Biochemist: The target is an ATP-dependent Zn protease from Pseudomonadaceae, possibly a single domain: MPATLKTLFLPAAIALATALPLTANADSPRNLGWIEQGVIEPADMTVKFKLDTGALTSSMHAEDIERFERDGEQWVRFKVALEDLKSESLISKTFERPLERDLSVRGAGGSEERPVVRMDVCIAGERLNEEFSLRDRSNMHYPVLLGRRTLDQLGNVDSSRTYTTTPDCASNNA

The starting design is a 65-residue minibinder: PPKPLTEDEERQLGPIMAQLQAQYDRMMAALKEAGASDAGLEEFKRMMTDTIDMMLIAYGELIRQ

Computed backbone of the complex, before any changes:
Amino acid sequence: MPATLKTLFLPAAIALATALPLTANADSPRNLGWIEQGVIEPADMTVKFKLDTGALTSSMHAEDIERFERDGEQWVRFKVALEDLKSESLISKTFERPLERDLSVRGAGGSEERPVVRMDVCIAGERLNEEFSLRDRSNMHYPVLLGRRTLDQLGNVDSSRTYTTTPDCASNNA
Amino acid sequence: PPKPLTEDEERQLGPIMAQLQAQYDRMMAALKEAGASDAGLEEFKRMMTDTIDMMLIAYGELIRQ
């Protein structure tokens, strides 16, 4: 293996850099990283969001997921217990939300049904009320996954970038 | 739960994630050309999401040895 293999990447990197607008007016970014920080607003916790164009419906880590009936309607009780990136403390909150629908998901072990609820989030400067399927994501790096239904409202995902935005939704024009 | 990746570790994954996305796009186009149904294409997308999540876990374990 020649020692000059690393220098072969330099011309391609230079060409890509010269194609990028160095003076771009990025007051509203449309190219999001594959990871962004976001806020789960009813829990006031900042966590990592994986922006995943391979998923249609967004997903949120939850535990103790229980369906119940309230006033003739189906509801879901669930706990979100995650480390808040701002305070570095575990925040744990229990929610009760109307069941929007069941999502049938086929995985390596067969089909499963996941409840879908609406949750308020802040990401890329945007406050969103979106559908999230609930599942135990404790064995994954990212507690929140945003799918195409949500990403269509935000912009394009550049899989080569990370953390291109800040989750500041309250102070933009206030 | 796996130990979180640092921002530097995540940034180092950028070129790999971009290559995976390009390969994924090619596979999707080939499956569509071969006549895969919309349901089949959605199943493939979900499988790739799961595969990437597993790869990220393995990556974290390898770099911490």

Where do they meet?

Structural biologist: The binder's two helices lie across target strands and loops, including W34, K48 to T57, R101 to R114, S133 to L145 and S159 to Y163. All structures and binding outcomes here come from computation, not experiment.

Biochemist: Round one tries P2N+G14T+I57Y. What happens?

Structural biologist: Loop residue P2 and I57 in helix 2 both contact target M140 and H141, while G14 in helix 1 grazes target S159 and S160. The variant is far inferior by the score. T14 hydrogen-bonds to target W34 and Y57 meets target N139, but N2 hardly engages and binder L13 leaves W34. Lost packing may outweigh the gains.

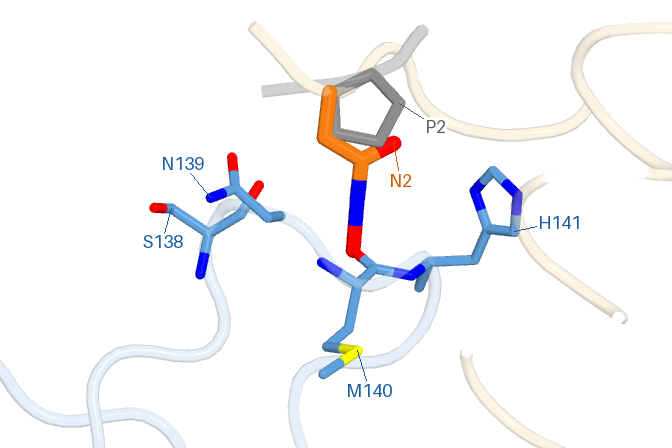
P2N beside target S138 to H141, with the old side chain gray, the new orange and target residues blue. Only one of the repeated predictions is pictured each time, with dashes for its possible hydrogen bonds; the description keeps to bonds found in a majority of the models.

Biochemist: And R46Y+T49K, also from the start?

Structural biologist: In helix 2, R46 hydrogen-bonds to the target's R106 backbone, and T49 to target D52. Binding becomes much less likely, by the model. No reliable placement emerges, so contacts cannot explain why.

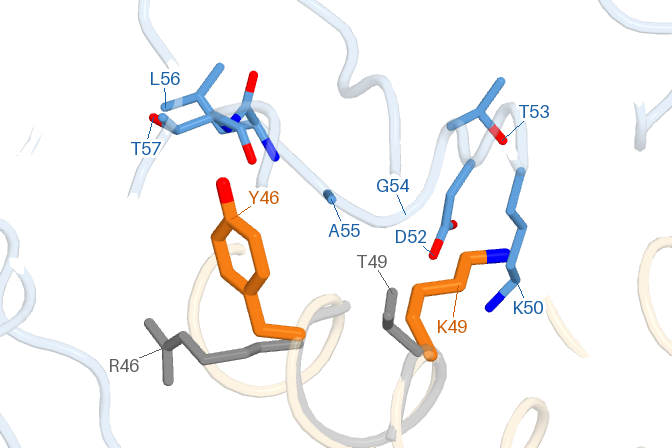
R46Y+T49K laid onto the earlier pose, near target K50 and D52 to T57.

Biochemist: What about P2L+M17D+R46E?

Structural biologist: P2 rests on target N139 to H141, M17 in helix 1 on target W34 and S159, and R46 on target V105 and R106. This is predicted to boost binding greatly and becomes the current lead. On the target, L2 keeps M140 and H141, D17 keeps W34 and salt-bridges K50, and E46 contacts L103 and V105. Added negative charge probably suits this basic surface, though no substitution is isolated.

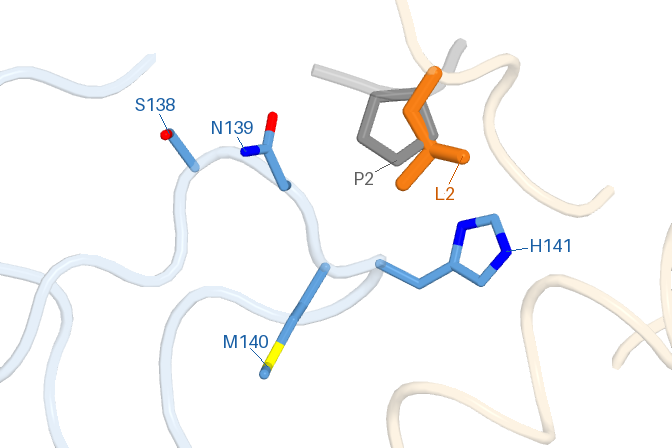
P2L beside target S138 to H141.

Biochemist: How does L5G+E10W compare?

Structural biologist: Loop residue L5 touches target H141. E10 in helix 1 salt-bridges target K48 and hydrogen-bonds to target Y142 and Y163. By the score, the pair is far inferior, with no dependable pose. Tryptophan cannot reproduce that carboxylate network, and glycine may loosen the loop.

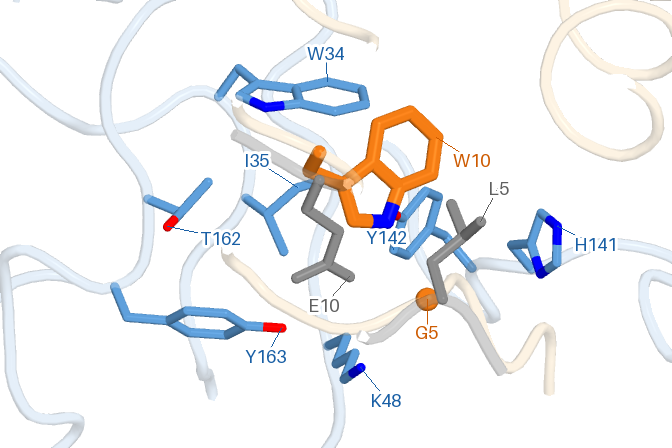
L5G+E10W laid onto the earlier pose, near target K48, H141, Y142 and Y163.

Biochemist: Next is K3Q+Q21A+D50E.

Structural biologist: Loop residue K3 brushes target H141, Q21 in helix 1 hydrogen-bonds to target D52 through G54, and D50 in helix 2 pairs with target R114 and R135. Predicted binding is essentially unchanged, so the current lead stays. E50 preserves both salt bridges, while A21 gives up hydrogen bonds that seem dispensable here.

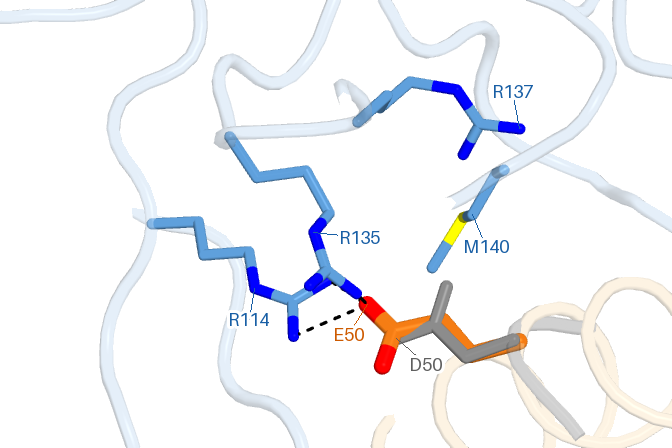
D50E among target R114, R135, R137 and M140.

Biochemist: What does E7W+E43F+L56S do?

Structural biologist: E7 in helix 1 contacts target Y163. In helix 2, E43 salt-bridges target R106 and L56 leans on target W34. The set is predicted to diminish binding sharply. Its placement is uncertain, but losing an acid and a hydrophobic contact could both hurt.

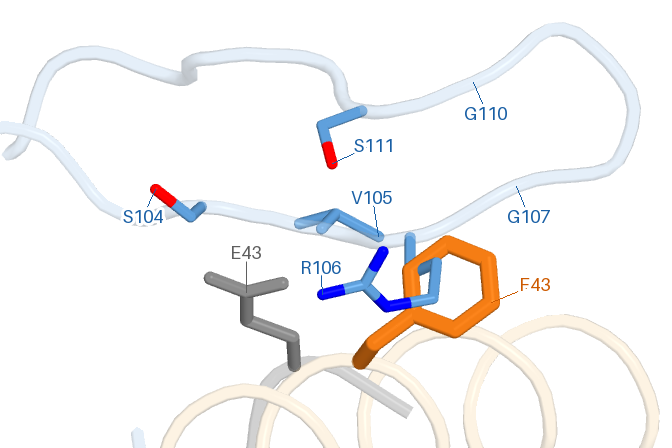
E43F laid onto the earlier pose, near target S104 to G107.

Biochemist: And E7I+E43L+E46F?

Structural biologist: These glutamates meet target Y163, R106 and V105, respectively. The variant is much less likely to bind, by the model. Each replacement still touches that partner, but the R106 salt bridge disappears and F46 sits against target R114. This stretch apparently prefers acids to hydrophobic groups.

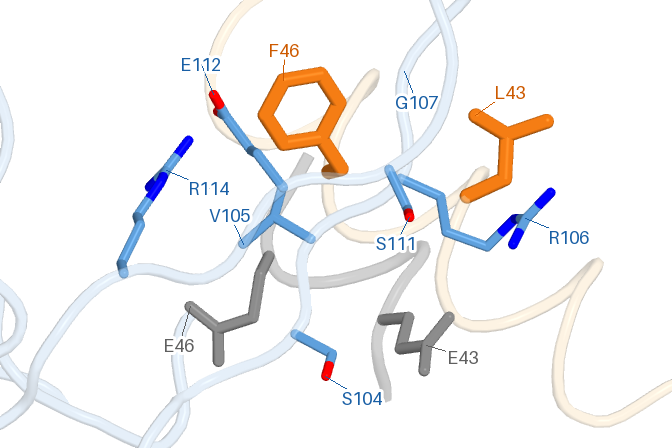
E43L+E46F near target V105, R106, G107 and R114.

Biochemist: Round eight is G14F+D53E.

Structural biologist: G14 skims target W34 and S159, while D53 in helix 2 bridges target K50 and R137. The result is inferior by the score. E53 loses the K50 bridge, and although F14 contacts target W34, binder E10 and L13 lose their interactions with it. The added ring may crowd helix 1.

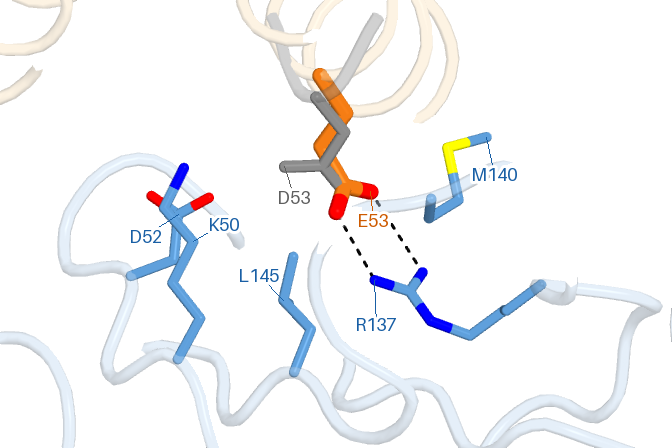
D53E among target K50, R137, M140 and L145.

Biochemist: How about D17E+D38E?

Structural biologist: D17 engages target W34 and K50; D38 in helix 2 has no consistent partner. By the score, it is about level. E17 keeps both contacts, suggesting either acid serves, although it approaches the negative charge of target D52.

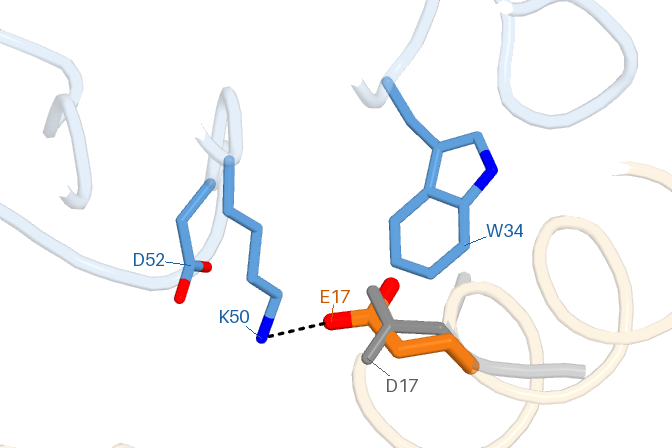
D17E beside target W34, K50 and D52.

Biochemist: What follows from P4R+D50Q?

Structural biologist: Loop residue P4 lightly touches target H141, and D50 holds target R114 and R135. Predicted binding diminishes steeply. The binder shifts, R4 pairs with target E83, and Q50 contacts target M140 without either arginine bridge. Since glutamate is tolerated at binder position 50, lost charge is a plausible cause.

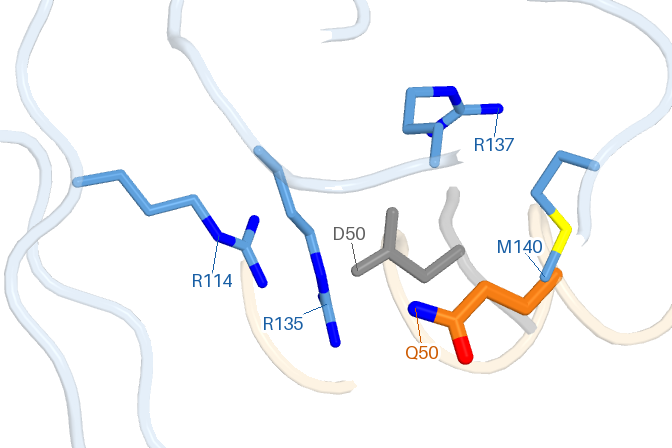
D50Q among target R114, R135, R137 and M140.

Biochemist: And L5H+E7Y+T49L?

Structural biologist: L5 contacts target H141, E7 meets target Y163, and T49 sits loosely by target D52 and L145. By the model, this version is far less likely to bind. Without a trustworthy pose, the cause remains open.

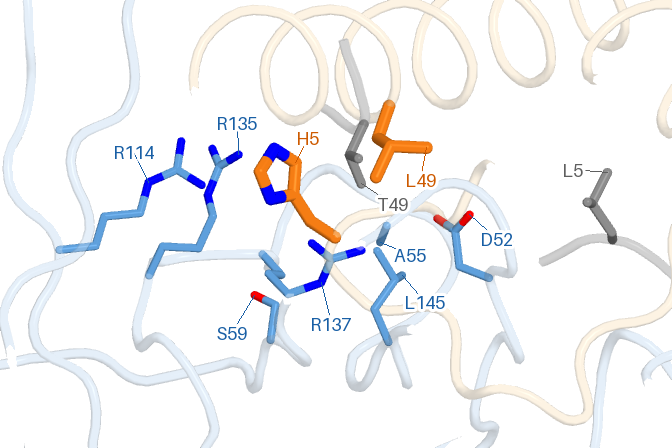
L5H+T49L laid onto the earlier pose, with target D52, A55 and L145.

Biochemist: What about L5S+A18Y?

Structural biologist: L5 again lies against target H141, while A18 in helix 1 just reaches target S159. The pair is far inferior by the score and cannot be placed reliably. Every variant replacing L5 fares badly, suggesting leucine matters, but each carries other substitutions.

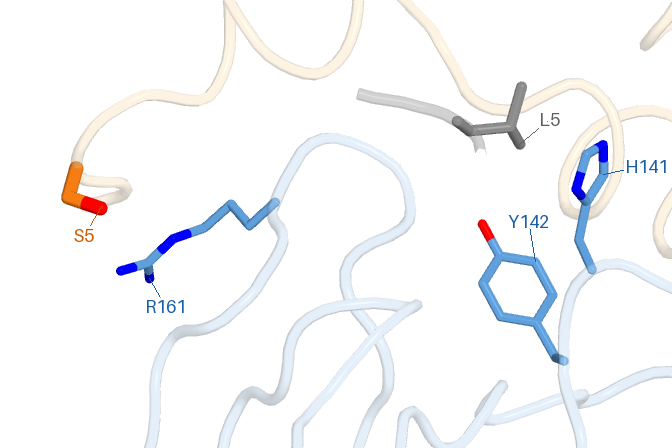
L5S laid onto the earlier pose, near target H141, Y142 and R161.

Biochemist: Round thirteen brings L2V+E10D.

Structural biologist: L2 covers target M140 and H141, and E10 links target K48, Y142 and Y163. Binding is about as likely as before, by the model. V2 makes little contact, but D10 retains the polar network, so the carboxylate probably matters more than its reach.

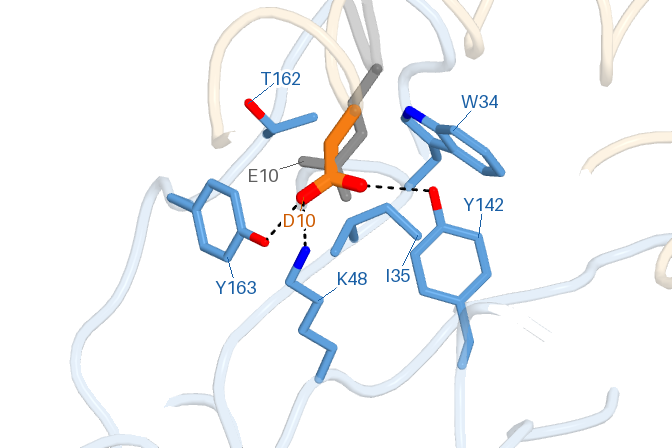
E10D among target W34, K48, Y142 and Y163.

Biochemist: How does L2P+I57V fare?

Structural biologist: L2 contacts target M140 and H141, which I57 now only grazes. This is superior by the score and becomes the current lead. The restored P2 spans target N139 to H141, V57 settles against M140 and H141, and binder M54 gains target N139. Compact side chains may fit this target loop more closely.

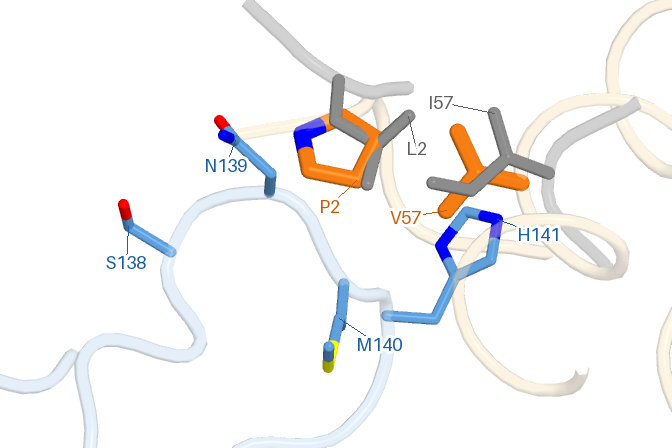
L2P+I57V beside target S138 to H141.

Biochemist: And Y24R+K45N?

Structural biologist: Y24 in helix 1 lacks a stable partner, and K45 in helix 2 scarcely reaches target G54. Together the substitutions are predicted to boost binding, and both carry forward. R24 salt-bridges target D52, while N45 hydrogen-bonds to the target backbone at G54 and L56. Binder E42 also pairs with target R101. These gains seem to outweigh hydrogen bonds lost by binder Q21 and E43.

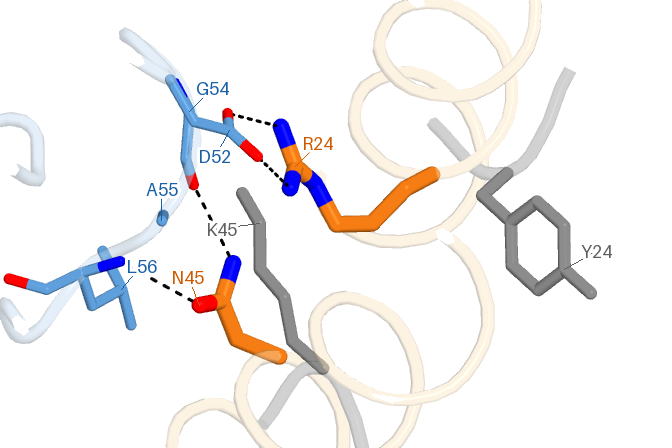
Y24R+K45N near target D52, G54, A55 and L56.

Biochemist: What happens with P1N+D50K?

Structural biologist: Terminal P1 brushes target S138, while D50 bridges target R114 and R135. The model makes binding far less likely. The pose moves, N1 has no steady partner, and both bridges vanish. Those arginines probably repel the lysine, consistent with a preference for an acid here.

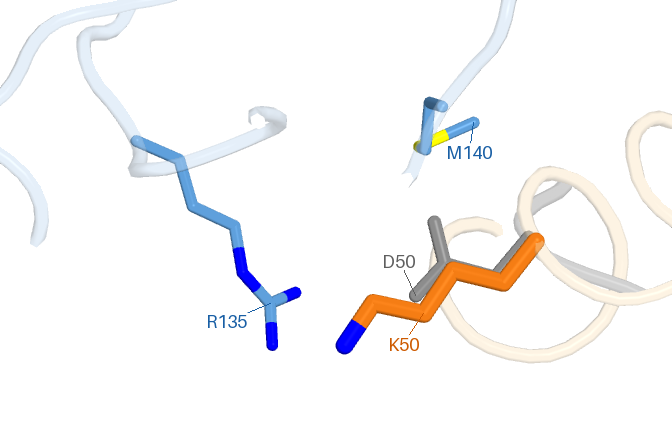
D50K near target R135 and M140, with the old binder laid onto the new pose.

Biochemist: Next comes G14M+D53W.

Structural biologist: G14 lies near target W34, and D53 pairs with target K50 and R137. By the score, this is far inferior, and no convincing pose results. Tryptophan removes the charge, and methionine may crowd helix 1. All variants enlarging G14 fare worse, though none changes it alone.

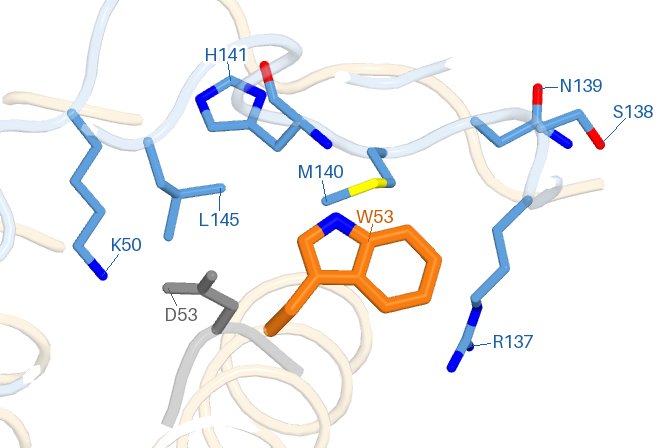
D53W near target K50, R137, M140 and L145.

Biochemist: What about Q21N+E46A?

Structural biologist: Q21 touches target D52. E46 contacts target L103 and V105, salt-bridges R114 and hydrogen-bonds to S133. Predicted binding hardly changes. A46 keeps only V105, while binder E42 gains a hydrogen bond to target T57, perhaps compensating. An acid at 46 thus seems optional; removing the original arginine may matter more.

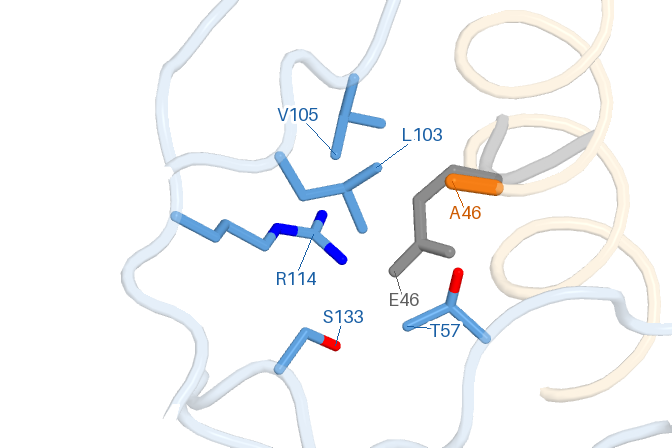
E46A among target L103, V105, R114 and S133.

Biochemist: And P1N+D53E?

Structural biologist: P1 skims target S138, and D53 bridges target K50 and R137. The score is about even with the current lead. E53 keeps both bridges and adds contact with target L145. That points toward G14F as the problem in round eight, although the backgrounds differ.

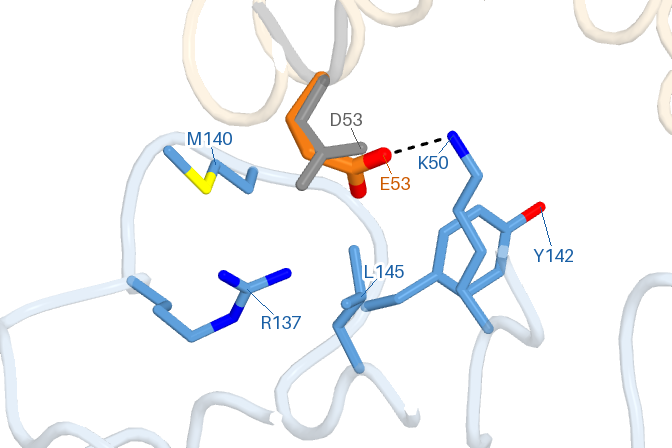
D53E beside target K50, R137, M140 and L145.

Biochemist: Which design is best overall?

Structural biologist: The round fifteen design, far superior to the start by the score, carries M17D+Y24R+K45N+R46E+I57V: PPKPLTEDEERQLGPIDAQLQAQRDRMMAALKEAGASDAGLEEFNEMMTDTIDMMLVAYGELIRQ

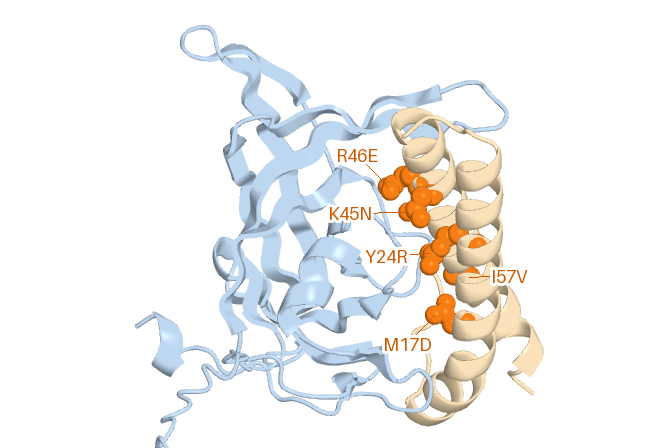
The final complex, with the target pale blue, the binder pale orange and side chains differing from the start as orange spheres.

Biochemist: So what does this target want from a binder?

Structural biologist: The predictions favor acids facing its basic residues: binder position 10 at target K48 and the nearby tyrosines, 17 at target K50, 50 at target R114 and R135, and 53 at target K50 and R137. Either aspartate or glutamate appears acceptable at each. Binder E42 and E43 extend the pattern to target R101 and R106. Around target D52 to L56, the favored pairing is binder R24 for charge with N45 for backbone hydrogen bonds.

They also favor modest nonpolar side chains, with binder P2, L5 and V57 around target H141, and binder L13 and L56 against target W34. Binder positions 21 and 46 tolerate smaller residues. The changes to avoid, judging from combined substitutions, are enlarging binder G14, replacing L5, neutralizing or reversing D50, and trading interface acids for bulky hydrophobic groups.